The target is a bacterial DUF433 domain-containing protein.

Target sequence: MTAEQKARLSEVIWVDPERLSGTPCFKGTRVPVQHLLDYIEGSSTIDEFFQDYPSVTREQVIQFLELGKDQLVECVSS

Starting minibinder: DNFFYFLNNFFNKIFIELILKIIYSLMKRASPSRAKKLQELKEKVKEFQKKQQQGEELPEEAKEQIAKLAKEAVEEFKELL

Modelled complex:
């Protein structure tokens, strides 16, 4: 993972070792990123995710998706 | 820095899962022909995940194909946000 990717990631997610055993959460929230993944797979819509976790913005989710896409590309290119 | 070491492991596991879940979500809305292509991508990503868990690597050509198709799936999913 490049230094640029690490900087972008730290603006989108964070880890508090005293909470949730260090589970990565959306920056400024206690909402685990895993909850987004659960909503994407389940019968719930993405709109329901934002209704249930209003502290998470659509921009944060977009940035998380972009980082995941970019990380996968980096993994296969190296 | 513990944060970045943790995130490297997180990326090796969670983003592959993210891609699989995005593919699943897109398949629910797709036409039959698109769903078939998404199913093929899903199977390739699952094979990649399995080999990665076993410490094996896919051929570089297969990894490049997965990255290309995953980029397309992520862009399509972003239209739903």
């Amino acid at each position: 993972m490049t230094a640029e990717q690490k900087a972008r990631l730290s603006e989108v997610i964070w880890v508090d070792p005293e909470r949730l055993s260090g589970t990565p959460c959306f920056k400024g929230t206690r909402v685990p990123v895993q909850h987004l993944l659960d909503y994407i797979e389940g019968s719930s819509t993405i709109d329901e995710f934002f209704q249930d976790y209003p502290s998470v913005t659509r921009e944060q989710v977009i940035q998380f998706l972009e980082l995941g896409k970019d990380q996968l590309v980096e993994c296969v290119s190296s | 820095d513990n944060f970045f070491y943790f995130l490297n492991n997180f990326f090796n596991k969670i983003f592959i899962e993210l891609i699989l879940k995005i593919i699943y979500s897109l398949m629910k809305r797709a036409s039959p022909s698109r769903a078939k292509k998404l199913q093929e991508l899903k199977e390739k990503v699952k094979e990649f995940q399995k080999k990665q868990q076993q410490g094996e690597e896919l051929p570089e050509e297969a990894k490049e194909q997965i990255a290309k198709l995953a980029k397309e799936a992520v862009e399509e999913f972003k239209e739903l946000l």

Every structure and binding outcome here is a computational prediction, and none has been measured.

## Trial 1

Predicted effect on affinity of F11Y, K21M and F48W: essentially none. The binder shifts, and residue 11 leaves target L9 for F64, L67 and G68, hydrogen bonding to the F64 backbone. Binder M21 gives up the lysine's salt bridge to target E41, and W48 finds no lasting contact. Gains and losses may cancel, and we keep the starting design.

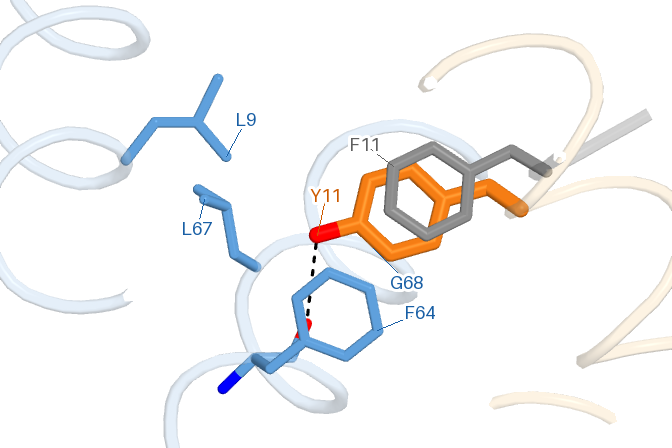
F11Y with target L9, F64, L67 and G68, the old binder overlaid on the new pose (old side chain gray, new orange, target blue). Dashes in these pictures mark polar contacts in a single prediction; the text follows the consensus of the predictions, so the two can differ.

## Trial 2

Should the binder carry F3L and F6R, its predicted affinity holds about steady. Binder L3 keeps target V15 but loses W14, while R6 trades packing on V15 and P24 for a hydrogen bond to the S21 backbone. Neither phenylalanine seems essential, but the pair is not adopted.

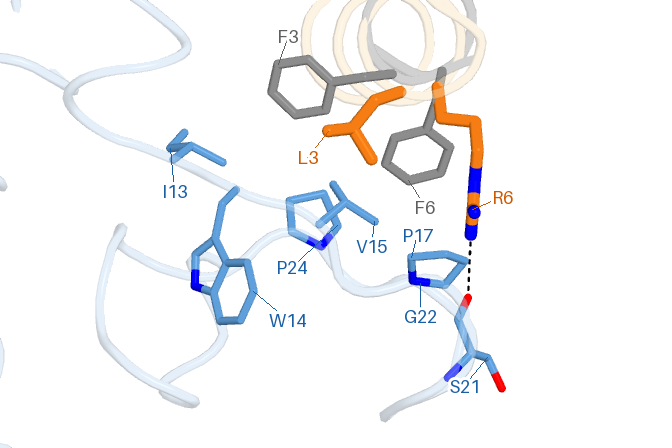
F6R and F3L near target W14, V15, S21 and P24.

## Trial 3

Once F3Q, L18N and F77H are in the sequence, expected affinity is far lower. No reliable complex emerges, so there are no new contacts to read. Binder L18 had lain against target L37, F64 and L65, and F77 against I40 and L65. Polar groups probably suit that greasy surface poorly, though no single mutation can be blamed.

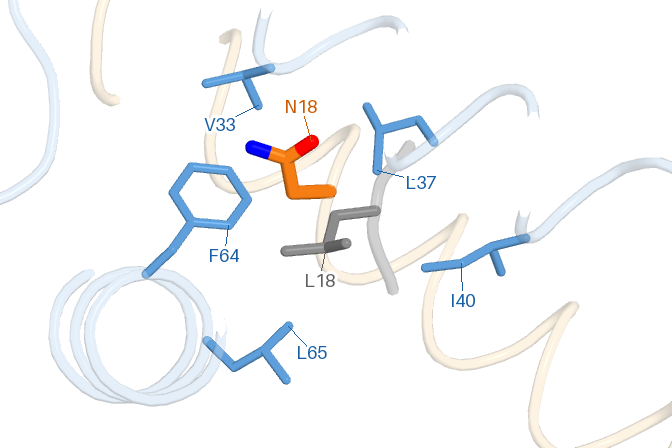
L18N with target L37, I40, F64 and L65.

## Trial 4

The I14L, K78R, L81S variant is predicted to bind less avidly than the best design so far. In a shifted pose, binder L14 settles against target L37, but R78 lacks the lysine's salt bridge to E66. Serine at 81 contacts only target R58, whereas leucine covered I46, V61 and I62. Either loss could contribute.

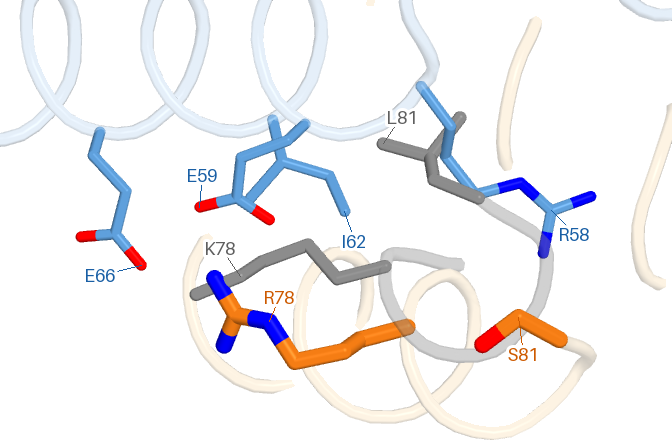
L81S and K78R with target R58, E59, I62 and E66, the old binder overlaid on the new pose.

## Trial 5

F11W is predicted to be strongly beneficial for binding. Where the binder's phenylalanine reached only target L9, tryptophan spans M1, L9, I13, P24 and F64. The larger ring appears to fill a hydrophobic hollow, more than repaying small packing losses at binder L7 and F10. This becomes the best design so far.

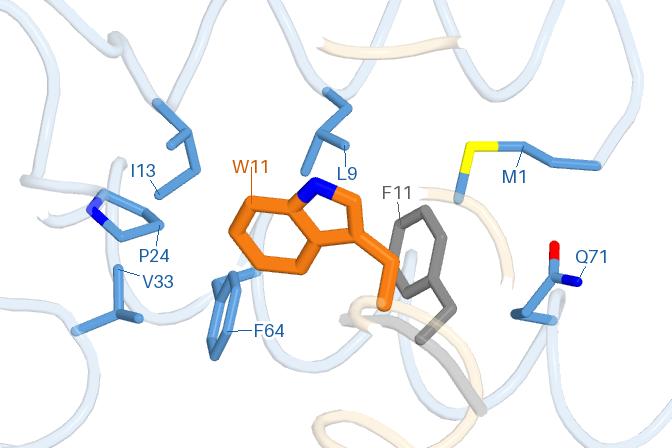
F11W among target M1, L9, I13, P24 and F64.

## Trial 6

Expected effect on affinity of V74F: little or none. The binder's new ring keeps the valine's contacts with target L65 and K69 and adds G68. Extra bulk seems tolerated here without being useful, so valine stays.

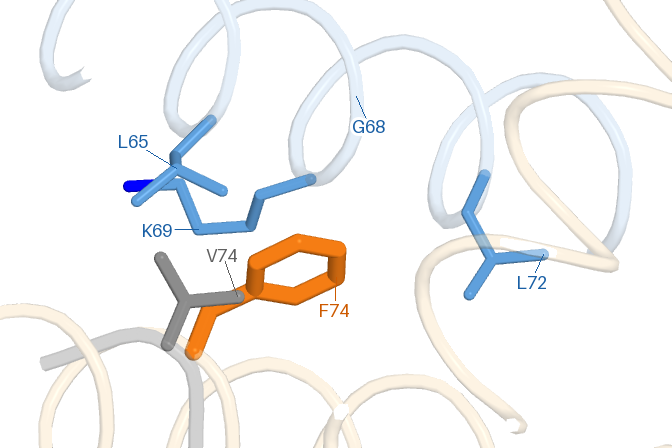
V74F with target L65, G68, K69 and L72.

## Trial 7

With E57R and L81E, the binder's predicted affinity falls sharply, and the complex cannot be placed with confidence. Binder E57 had only grazed target S78, whereas L81 sat against I46, V61 and I62. A carboxylate among those hydrocarbons is the likelier culprit, in keeping with the serine variant, although both came with other mutations.

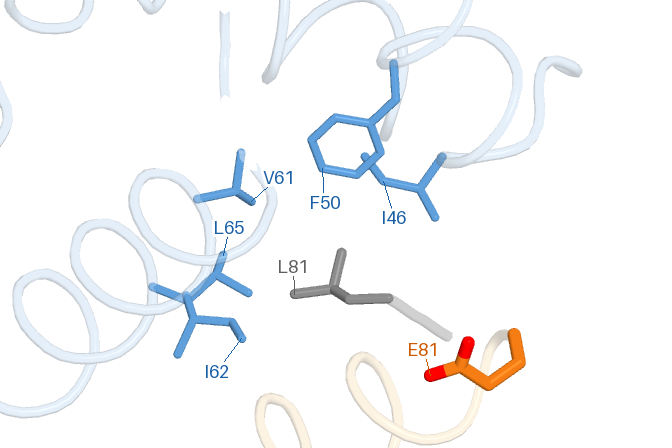
L81E with target I46, F50, V61 and I62, the variant overlaid on the earlier design's pose.

## Trial 8

Once F48Q is introduced, modelled affinity is much lower. Binder F48 had little contact at the start, but in the W11 design it rests on target L72, C75 and V76. Glutamine retains only V76. As the sole mutation, it suggests that this patch needs a broad nonpolar face.

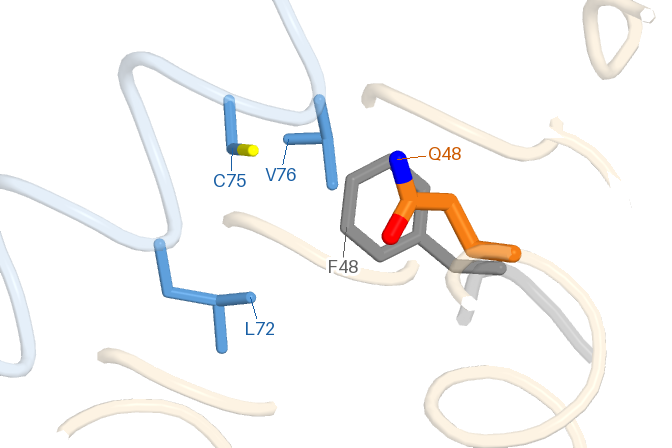
F48Q with target L72, C75 and V76.

## Trial 9

The F48M, A67F variant is expected to bind far less avidly than the best design so far. Binder F67 adds target L72 to the alanine's contact with V73, but M48 merely brushes L72. Binder W11 also loses target P24, and F15 loses F64. Hydrophobicity alone may not replace the ring at 48, though F67 could share the blame.

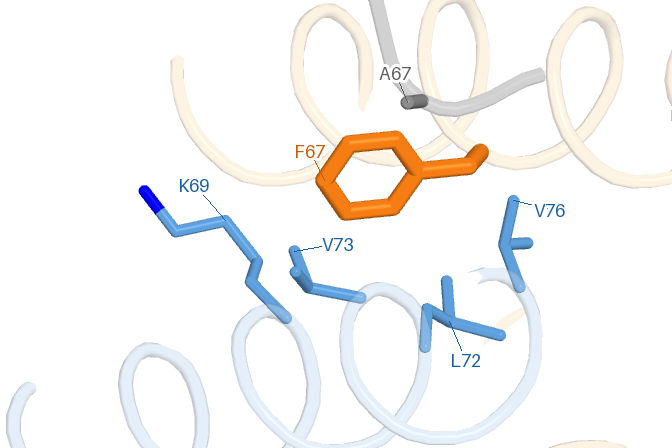
A67F with target K69, L72, V73 and V76.

## Trial 10

F3Y, W11E and K21H together are predicted to be strongly detrimental. Binder Y3 picks up target V15, but E11 keeps only M1 and L9 of the tryptophan's partners, and H21 forms no salt bridge to E41. Since an earlier variant lost that bridge without evident harm, charge in the tryptophan's hollow is the more plausible cause.

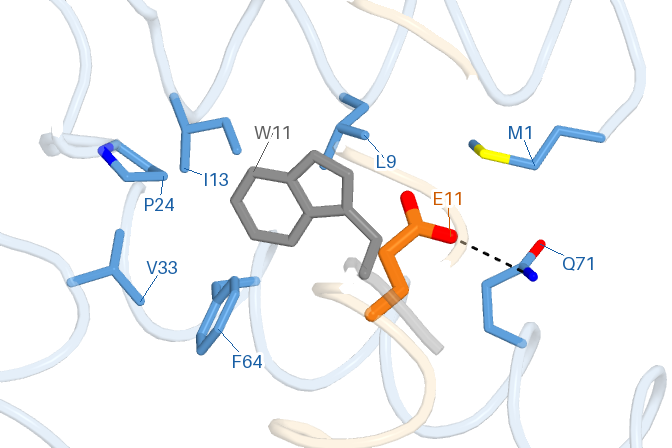
W11E among target M1, L9, I13, P24 and F64.

## Trial 11

Predicted effect on affinity of E17S, L18I and I66V: a large loss. Binder I18 holds target L37 and F64 but misses L65, V66 loses L72, and S17 gives up only marginal contacts. Binder W11 and F15 rearrange as well. Even conservative swaps seem able to spoil this fit, though their effects cannot be separated.

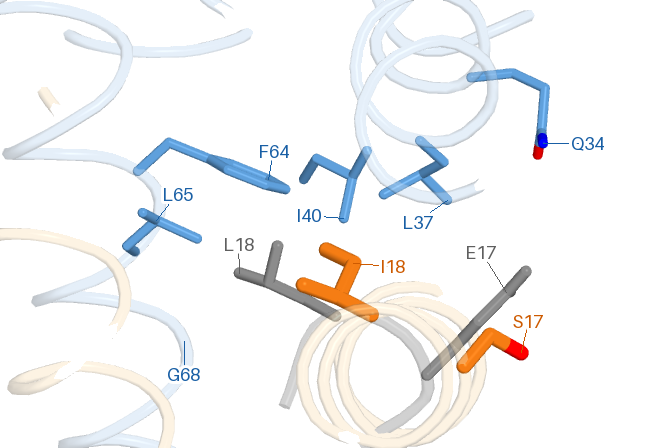
L18I and E17S with target Q34, L37, F64 and L65.

## Trial 12

Should the binder carry A67K and F77Y, its predicted affinity rises. Binder K67 keeps target V73, extends along V76 and hydrogen bonds to S77, putting both its aliphatic stem and its polar tip to use. Binder Y77 preserves the ring's packing on target I40 and L65. The new contacts point to the lysine, but neither mutation is tested alone, and both are carried forward.

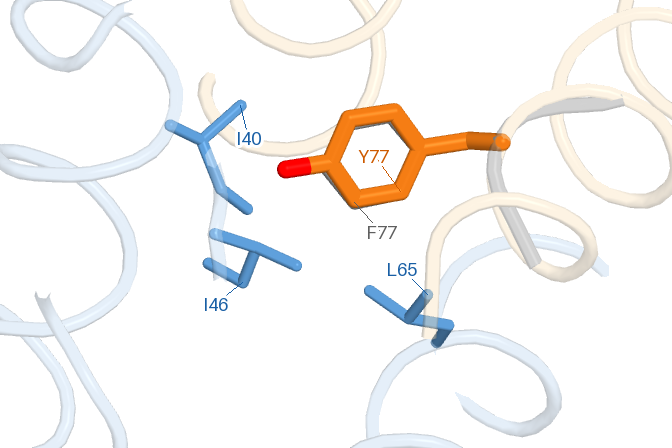
F77Y with target I40, I46 and L65.

## Trial 13

Once I19E is in the sequence, expected affinity is far lower. The binder's isoleucine lay on target L72, while the glutamate lies against L65 in a shifted pose, and binder N8 loses its hydrogen bond to the target M1 backbone. A charge on this leucine-rich face is probably too costly to bury.

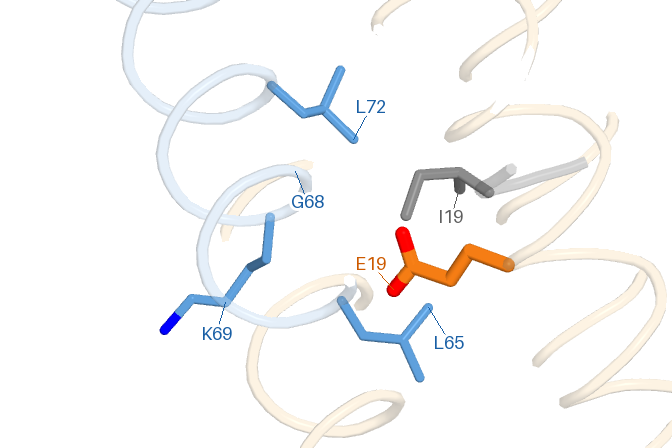
I19E with target L65, G68, K69 and L72.

## Trial 14

The F15L, R29Q, K63T variant is predicted to bind much less avidly than the best design so far. Binder L15 keeps target G68 and Q71 but loses F64 and L67, and W11 slips off I13. Binder T63 still touches target V76, and R29 had little contact to lose, so the missing ring at 15 is the leading suspect.

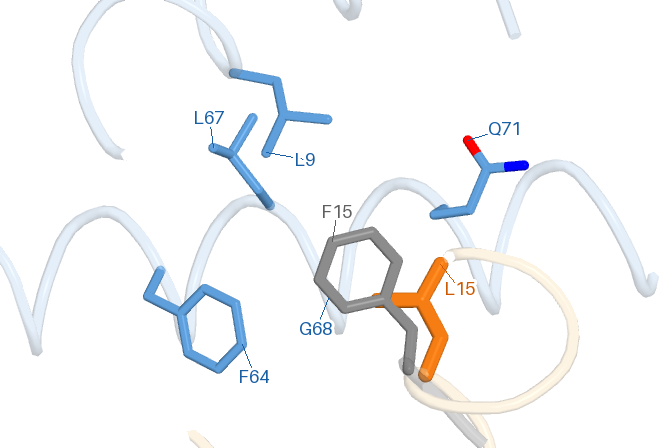
F15L with target F64, L67, G68 and Q71.

## Trial 15

L18R, K28L and R29A together are expected to be strongly detrimental. Binder R18 forms a salt bridge with target E41 but abandons F64 and L65, and the pose moves. Binder L28 lacks the lysine's hydrogen bond to the target E41 backbone, and A29 has no lasting contact. The new ion pair apparently cannot make up for these losses.

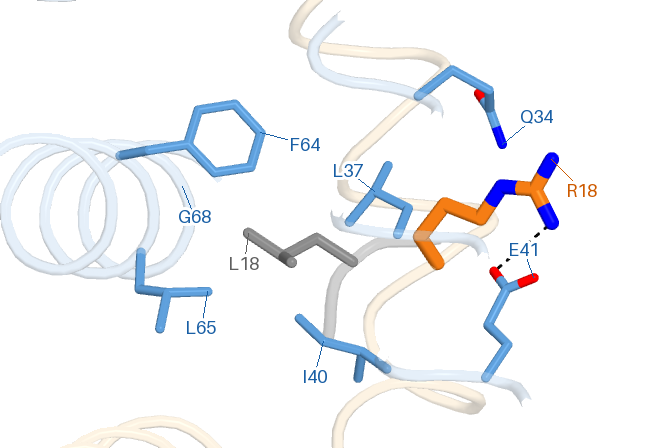
L18R with target L37, E41, F64 and L65.

## Trial 16

Predicted effect on affinity of D1N, Q52Y and E57Q: beneficial. Binder Y52 rests against target C75, which glutamine only skimmed, and Q57 hydrogen bonds to the S78 backbone. Binder E75 also gains a salt bridge with target K69, while residue 1 stays out of steady contact. A better grip on the target's C-terminal end may explain the gain, and all three mutations are kept.

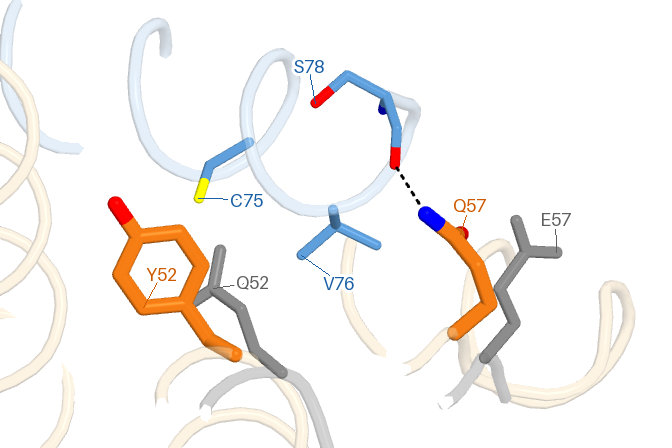
E57Q and Q52Y with target C75, V76 and S78.

## What the predictions favor

The best design overall carries D1N, F11W, A67K, F77Y, Q52Y and E57Q. It has a confidently modelled interface and is predicted to bind far better than the start.

Final sequence: NNFFYFLNNFWNKIFIELILKIIYSLMKRASPSRAKKLQELKEKVKEFQKKYQQGEQLPEEAKEQIKKLAKEAVEEYKELL

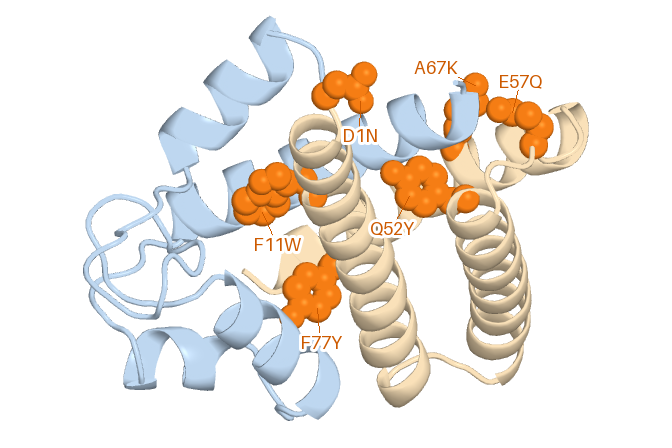
The final complex, target pale blue and binder pale orange, with side chains that differ from the start as orange spheres.

The predictions favor a well-fitted hydrophobic stripe along the binder's first helix: tryptophan at 11 for the hollow around target L9, I13 and F64, phenylalanine at 15, leucine at 18 and isoleucine at 19. Beyond it, they favor phenylalanine at 48 against target L72, C75 and V76, an aromatic ring at 77 over I40 and L65, and leucine at 81 against I46, V61 and I62. Single mutations support positions 11, 19 and 48, while the others are inferred from combinations.

Polar groups appear most useful at the rim, where binder K67 and Q57 reach target S77 and S78, and K78 pairs with E66. Binder positions 3, 6 and 74 look more forgiving. The predictions argue against putting charged or polar side chains on the hydrophobic patches, shrinking the rings at 15 and 48, or giving up close packing for a salt bridge.